Interviewer: What is the target, and where does the antibody sit?

Designer: It is large ribosomal subunit protein uL29 from Actinomycetes. The antibody Fv sits on a mostly helical surface that mixes hydrophobic and positively charged side chains. All structures and mutation effects here come from computational prediction, not measurement.

Interviewer: The target sequence is: MMAVATADELRSLSGDELVDKLREAKEELFNLRFQAATGQLSNNRRLRAVRRDIAKIYTVMRERELGITGDPALVAGAADDDATQSERA

The starting heavy and light chains are: VH: QVQLVQSGAEVKKPGASVKVSCKASGYTFTSHTMNWVRQAPRQGLEWMGMINPRIGEARYAQKFKDRVTMTRDTSTSTVYMELSSLRSEDTAVYYCARETLDYWSKSLDYWGQGTLVTVSS VL: DIVMTQTPLSLSVTPGQPASISCRSSESLDDDDGFIDLYWYLHKPGQPPQLLIYLASNRYSGVPDRFSGSGSGTDFTLKISRVEAEDVGVYYCMQDNLKQYTFGGGTKVEIK

Folding the sequences together gives this model.
Amino acid sequence: MMAVATADELRSLSGDELVDKLREAKEELFNLRFQAATGQLSNNRRLRAVRRDIAKIYTVMRERELGITGDPALVAGAADDDATQSERA
Amino acid sequence: QVQLVQSGAEVKKPGASVKVSCKASGYTFTSHTMNWVRQAPRQGLEWMGMINPRIGEARYAQKFKDRVTMTRDTSTSTVYMELSSLRSEDTAVYYCARETLDYWSKSLDYWGQGTLVTVSS
Amino acid sequence: DIVMTQTPLSLSVTPGQPASISCRSSESLDDDDGFIDLYWYLHKPGQPPQLLIYLASNRYSGVPDRFSGSGSGTDFTLKISRVEAEDVGVYYCMQDNLKQYTFGGGTKVEIK
Repeated sequence: MMAVATADELRSLSGDELVDKLREAKEELFNLRFQAATGQLSNNRRLRAVRRDIAKIYTVMRERELGITGDPALVAGAADDDATQSERA
Repeated sequence: QVQLVQSGAEVKKPGASVKVSCKASGYTFTSHTMNWVRQAPRQGLEWMGMINPRIGEARYAQKFKDRVTMTRDTSTSTVYMELSSLRSEDTAVYYCARETLDYWSKSLDYWGQGTLVTVSS
Repeated sequence: DIVMTQTPLSLSVTPGQPASISCRSSESLDDDDGFIDLYWYLHKPGQPPQLLIYLASNRYSGVPDRFSGSGSGTDFTLKISRVEAEDVGVYYCMQDNLKQYTFGGGTKVEIK
């Protein structure tokens, strides 16, 4: 859902979850963009919020690409040398 | 590998109409607004309007709203721009351009190759 | 309707020297959340326009770092720190006010 609040909350998501969040946000931006252009949108606050959410998602994805933060699922798996991956299996 | 491929050059007489096509590939056609921009000889870029390819609704620049119609065909991922009542000053290269959803921007990231329309008597 | 005014109309630049292009809007492009929907495009001869700068100051993917954008409110600048032969063309600023796109009149950059 497009109500993702903070970058810290996004950092708890897996890479796949972030990709899904980004796709959903872009879909909403697409719909709101045209509503604004045709006067069907009473105010632009939601459009701006979605732009801000997209920016946060890209920030988190960029941090992982640079190695500043890790994917929560991979970090948890790496800390467990036991062959059992119960949370992932 | 986003590509926008436009129909070929056209020569028209004053008073006629022209319909230019723009076929999209390499992305989800119905998820990006498509724009039309033209450039007359020795003139700048001029935005003509946009179309939402999902619902087929368009918004036109005021200068063109009485003469332009933008449509699309989702089965072929193609957008069309038709300009009627052509005048010599409509001689221009016509571009389609896709609106990005990346980087929270609303810019035109991919452009077609352009279609020259010449209006002469 | 918002008006976008570019200066100069043309520039003739010695290779390796800097260039600066000004764009002025008839009304502020700042929004409530700090996004500035001001964009720069380069239109080279025989090619479609290409995006250089988005949101006033951000380089688009693949754009060399010799290009930089700055400004806010009504006054914006594109700078090229060292002009190269491949930089020849017409530069346009563009605004998006949610209703329409508006291009500036263009600035032609040539090599001396």

How are residues named?

Designer: Numbering is sequential along each chain. Antibody residues are marked heavy or light; all others are the target's. Each step is compared with the incumbent, the best design so far.

Interviewer: Should I prioritize heavy P53->L, heavy R59->K and light D31->W?

Designer: No particular reason; predicted binding is about the same. Heavy K59 keeps the arginine's hydrogen bond to the A37 backbone, and light W31 still rests against R48. Heavy L53 loses the proline's contact with F30. The start remains the incumbent.

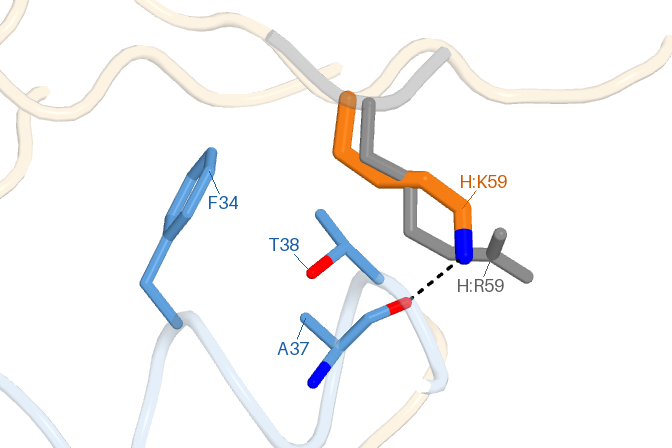
Heavy R59->K near F34, A37 and T38, with the old side chain gray, the new one orange and target residues blue. Each close-up shows one of several predicted models, with close polar atoms joined by dashes; a bond that most other predictions lack is treated as absent in the text.

Interviewer: Is binding gained or reduced with heavy Y103->V and light D37->Y?

Designer: Greatly reduced, in the prediction. Heavy Y103 only grazes Y58, whereas light D37 forms a salt bridge with R51, so losing that charge is the likelier cause. The variant cannot be placed reliably, so its contacts are unknown.

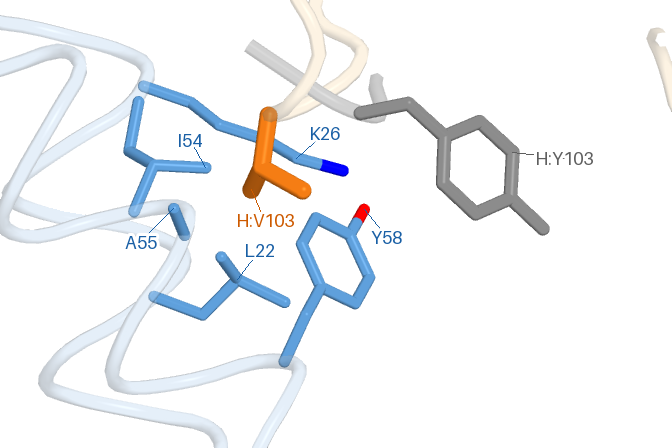
Heavy Y103->V laid onto the earlier design's pose, near K26, I54 and Y58.

Interviewer: Quick sanity check on heavy W104->G: gain, loss, or wash?

Designer: A predicted gain, and the new incumbent. This CDR-H3 position gives up packing against I54, A55 and Y58 but keeps its backbone hydrogen bond to R51. Heavy Y103 now settles against Y58 and light L98 against A36, while heavy L101 leaves K26. Perhaps the bulky tryptophan keeps the loop from seating well.

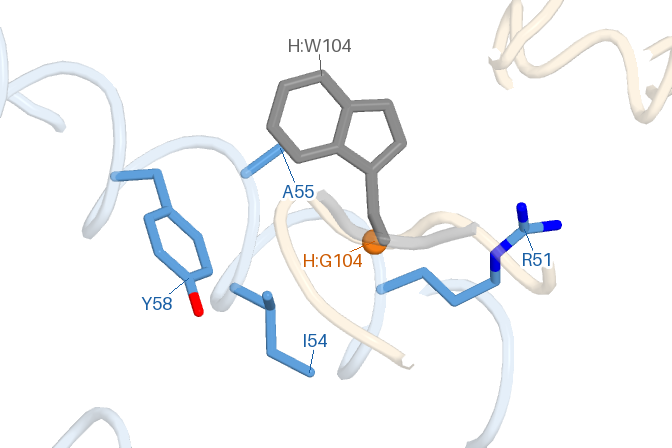
Heavy W104->G near R51, I54, A55 and Y58.

Interviewer: Does light D33->Y deserve priority?

Designer: Not especially; expected binding hardly moves. Tyrosine stays against R48 and trades a salt bridge with R52 for packing, which may compensate.

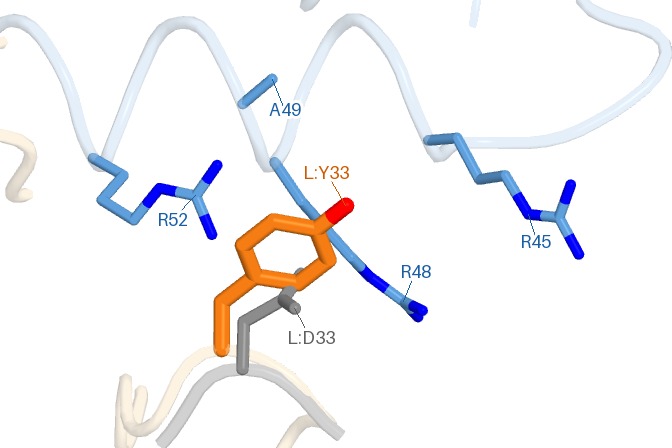
Light D33->Y near R48 and R52.

Interviewer: Is binding gained or reduced with heavy S31->I, heavy T33->L and heavy R54->N?

Designer: Gained, as modelled, and all three carry forward. Heavy L33, in CDR-H1, packs against F30, R33 and F34, where threonine only skims the aromatic rings, and heavy I55 now reaches F34. Heavy N54 gives up the arginine's E27 salt bridge, N31 hydrogen bond and most of its F30 contact, while heavy position 31 stays peripheral. Better hydrophobic cover of the rings plausibly outweighs those losses, though no mutation is isolated.

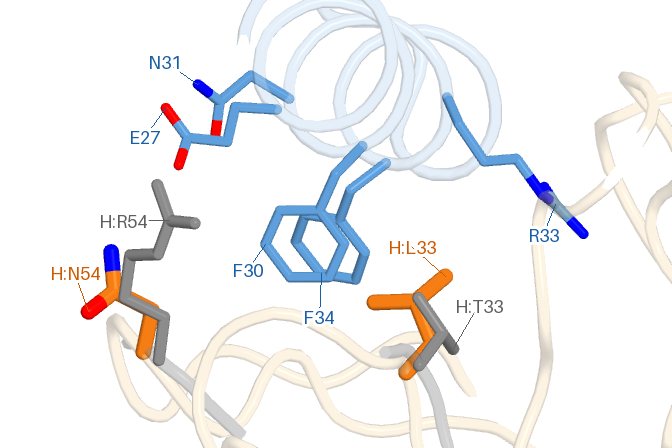
Heavy T33->L and heavy R54->N near E27, F30, N31, R33 and F34.

Interviewer: Heavy I31->S with heavy K106->F: gain, loss, or wash?

Designer: A computed gain, so this becomes the incumbent. Heavy position 31 just brushes F30 either way. Heavy K106 lies against R33 with its positive charge near R51, whereas phenylalanine packs against L29, R33 and R51. Replacing repulsion with a ring that can lie along arginines probably helps. Elsewhere, heavy L33 leaves R33, but heavy N54 meets F30, heavy L101 regains K26 and light D31 forms a salt bridge with R48.

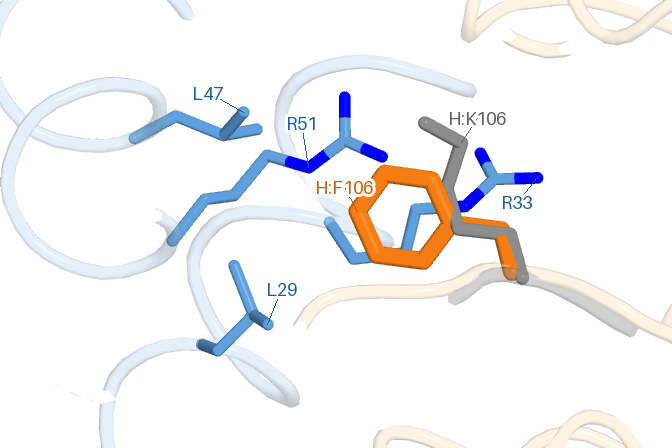
Heavy K106->F near L29, R33, L47 and R51.

Interviewer: Should I prioritize heavy E57->V with heavy Y103->F?

Designer: No particular reason; predicted binding holds level. They keep their packing against F34 and Y58, respectively, suggesting that neither the charge nor the hydroxyl matters much.

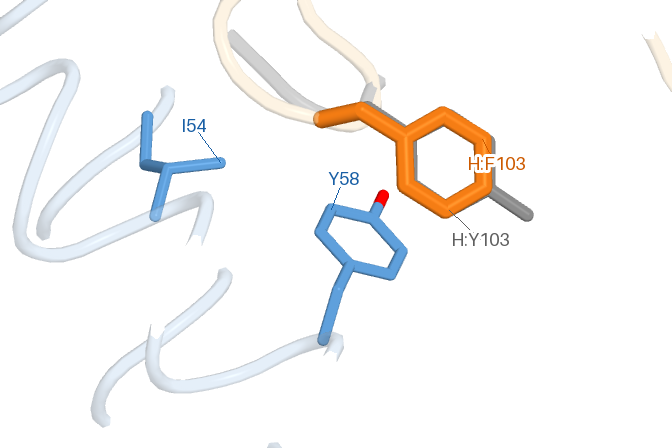
Heavy Y103->F near I54 and Y58.

Interviewer: Is binding gained or reduced with heavy S31->L and heavy H32->L?

Designer: Neither, by prediction. Both original residues only skim F30, as does heavy L32. Heavy L31 reaches E27, while light D31 loses its R48 salt bridge, with no clear net effect.

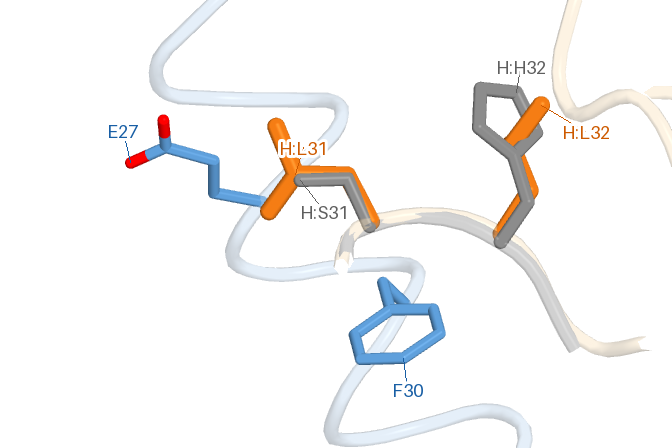
Heavy S31->L and heavy H32->L near E27 and F30.

Interviewer: Quick check on heavy S105->Y with heavy F106->W: gain, loss, or wash?

Designer: A predicted loss. Heavy position 105 hardly meets R51 either way. Tryptophan keeps the phenylalanine's partners and adds L47, but packing disappears between heavy N54 and F30, heavy E99 and R33, and heavy L101 and K26. The larger ring may displace its neighbours.

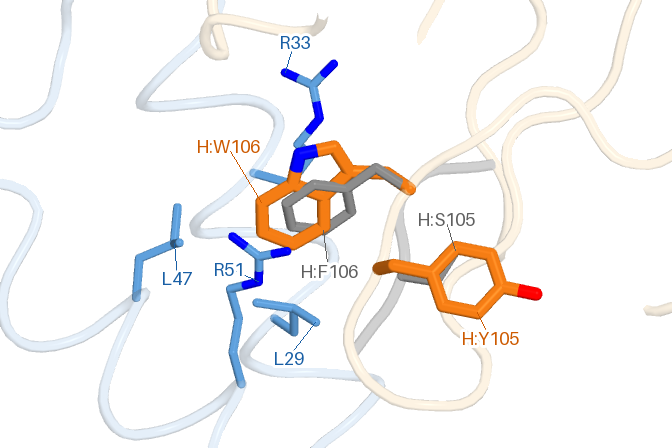
Heavy F106->W and heavy S105->Y near L29, R33, L47 and R51.

Interviewer: Would you prioritize heavy L33->A, light D37->G and light K99->S?

Designer: No; expected binding falls sharply. Alanine keeps F34 but loses F30, and glycine removes the R51 salt bridge. Heavy N54, heavy I55 and heavy E57 also come off the aromatic rings. New contacts, including a hydrogen bond from light S99 to T38, apparently cannot compensate. Either the lost packing or the lost charge could dominate.

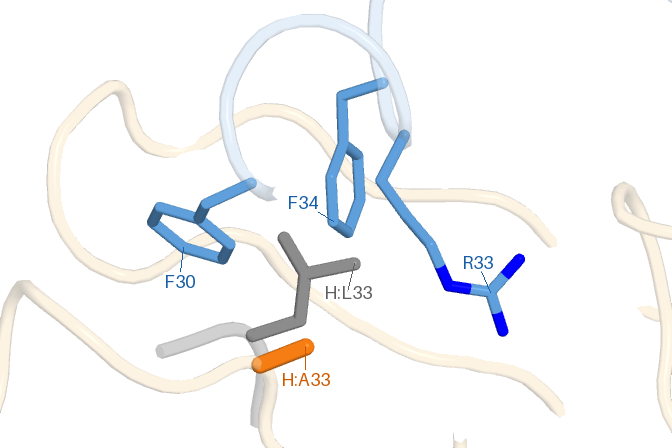
Heavy L33->A near F30, R33 and F34.

Interviewer: Is binding gained or reduced with heavy T30->V?

Designer: Neither; modelled binding is essentially unchanged. The two side chains are similar in shape, and both scarcely reach F30.

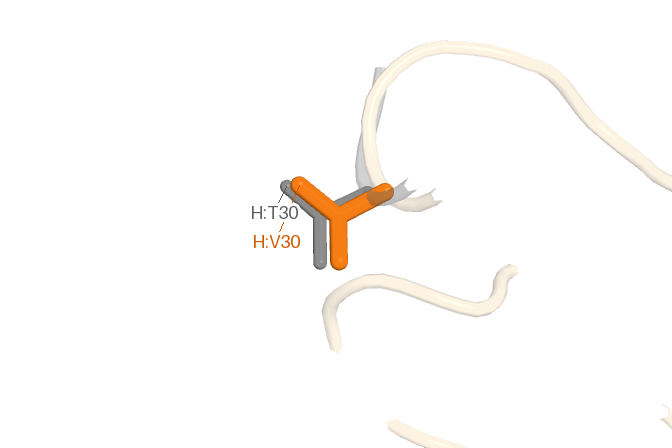
Heavy T30->V, with no target residue close enough to draw.

Interviewer: Heavy T30->L, heavy A58->G and light D33->E: gain, loss, or wash?

Designer: A predicted wash. The heavy mutations stay at the fringes of F30 and F34, though heavy R59 gains packing against F34. Light E33 keeps R48 and exchanges a backbone hydrogen bond to R52 for packing and a salt bridge, seemingly an even trade.

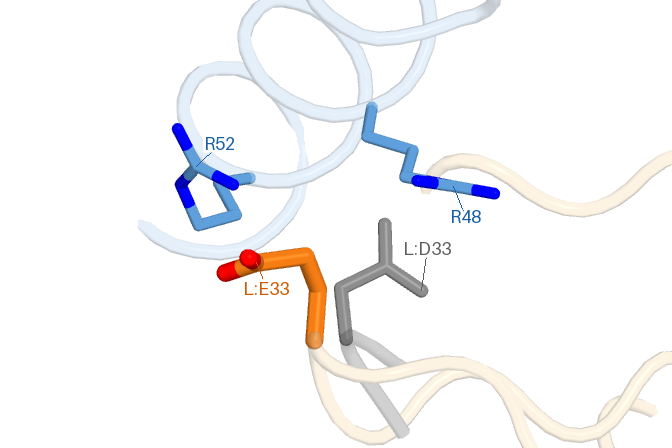
Light D33->E near R48 and R52.

Interviewer: Should I prioritize heavy L101->M with light K99->L?

Designer: No, deprioritize it; computed binding drops steeply. Methionine keeps K26, L29 and F30 and extends to R33. Light position 99 shifts from grazing A36 and A37 to pressing on R33 and F34. Although light Y101 gains a hydrogen bond to R33, that arginine loses its packing with heavy E99 and its backbone hydrogen bond from light L98. The light D31 salt bridge goes too. Crowding around R33 may be responsible.

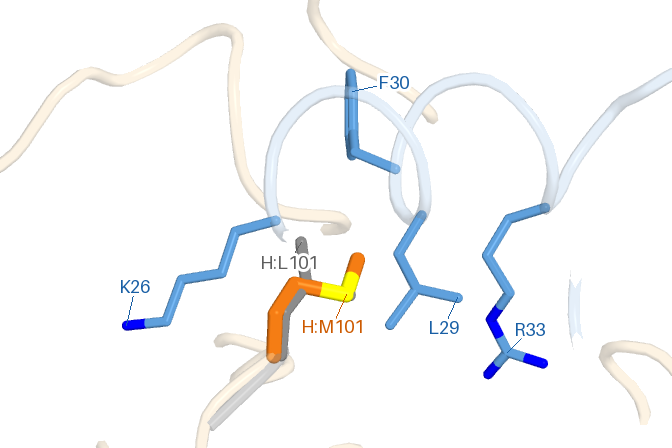
Heavy L101->M near K26, L29, F30 and R33.

Interviewer: Is binding gained or reduced with heavy N54->K, heavy E99->D and light Y101->P?

Designer: Reduced, in the prediction. Heavy K54 still meets F30, and light position 101 remains marginal to R33. Heavy D99 loses the glutamate's salt bridge and packing with R33, suggesting that aspartate is too short. Contacts shift elsewhere too, including loss of heavy R59's hydrogen bond to A37, and proline could be reshaping its loop.

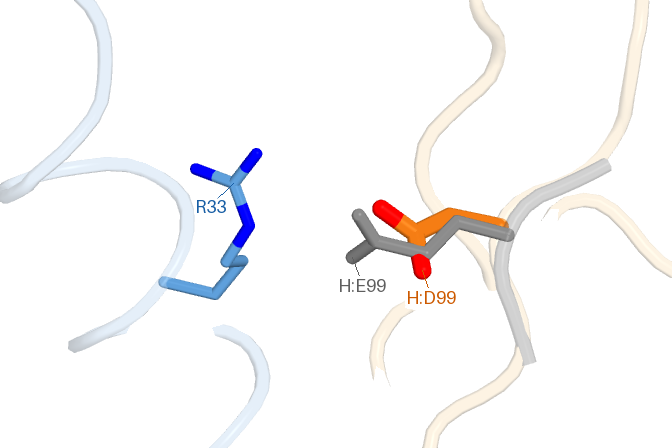
Heavy E99->D near R33.

Interviewer: Light D31->E: gain, loss, or wash?

Designer: A wash, as modelled. The salt bridge and packing with R48 vanish, and glutamate finds no stable partner, so that contact appears dispensable.

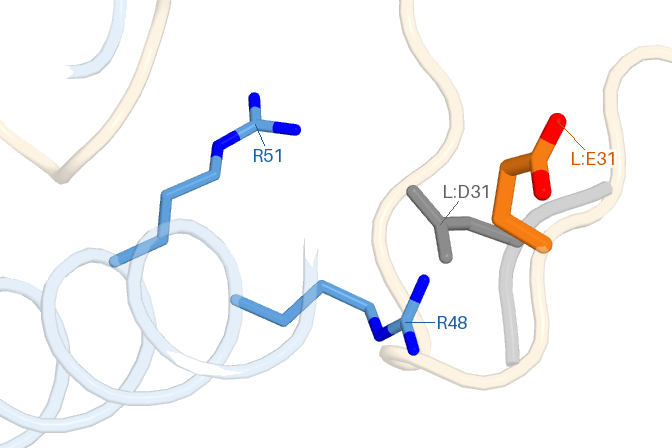
Light D31->E near R48 and R51.

Interviewer: Is heavy G104->Q worth prioritizing?

Designer: Not particularly; predicted binding is similar. Glutamine keeps the backbone hydrogen bond and adds packing against R51, I54 and A55, while heavy D102's packing with Y58 and light D31's salt bridge are lost. There seems to be room for a flexible side chain, but little reward.

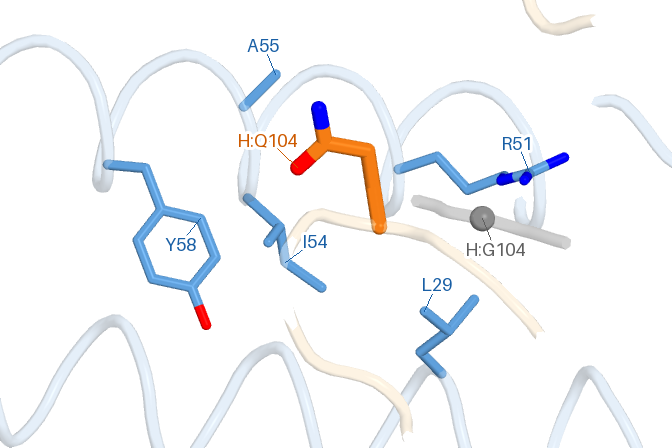
Heavy G104->Q near R51, I54, A55 and Y58.

Interviewer: Is binding gained or reduced with heavy S31->Y, heavy F106->W and light D33->Y?

Designer: Reduced, by prediction. Heavy Y31 only brushes E27 and F30, and light Y33 replaces a backbone hydrogen bond to R52 with packing. Tryptophan again adds L47, and again heavy N54 and heavy E99 lose their packing. That repetition points toward the larger ring without isolating it.

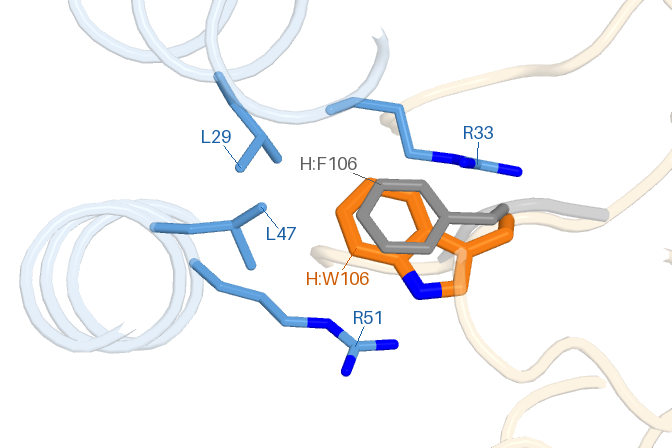
Heavy F106->W near L29, R33, L47 and R51.

Interviewer: Which design comes out best overall?

Designer: The one carrying heavy T33->L, heavy R54->N, heavy W104->G and heavy K106->F, with the light chain unchanged. It is predicted to bind far better than the start, with a confidently modelled interface.

Its sequence is: VH: QVQLVQSGAEVKKPGASVKVSCKASGYTFTSHLMNWVRQAPRQGLEWMGMINPNIGEARYAQKFKDRVTMTRDTSTSTVYMELSSLRSEDTAVYYCARETLDYGSFSLDYWGQGTLVTVSS VL: DIVMTQTPLSLSVTPGQPASISCRSSESLDDDDGFIDLYWYLHKPGQPPQLLIYLASNRYSGVPDRFSGSGSGTDFTLKISRVEAEDVGVYYCMQDNLKQYTFGGGTKVEIK

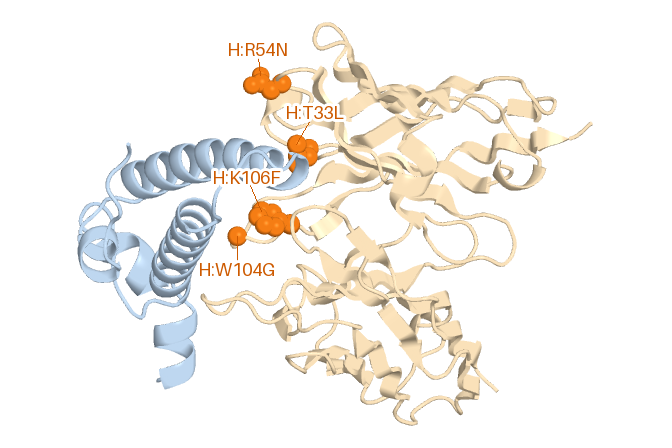
The whole final complex, with the target pale blue, the antibody pale orange and side chains that differ from the start as orange spheres.

Interviewer: So what does this target want from a binder?

Designer: The predictions favor hydrophobic cover over L29, F30 and F34, supplied by heavy L33, heavy M50, heavy I55 and heavy L101. They favor acids that reach the central basic residues: heavy E99 and light D96 for R33, light D37 for R51, and heavy D102 for K26. Phenylalanine suits heavy position 106, between R33 and R51, while heavy G104 and light L98 provide backbone hydrogen bonds. Several of these preferences rest on combined mutations or contacts alone.

Heavy positions 30 and 31 and light positions 31 and 33 look tolerant. The predictions argue against tryptophan at heavy position 104 and, less directly, against lysine or tryptophan at heavy position 106, shrinking heavy L33, shortening heavy E99, removing the charge of light D37, or crowding the target's R33.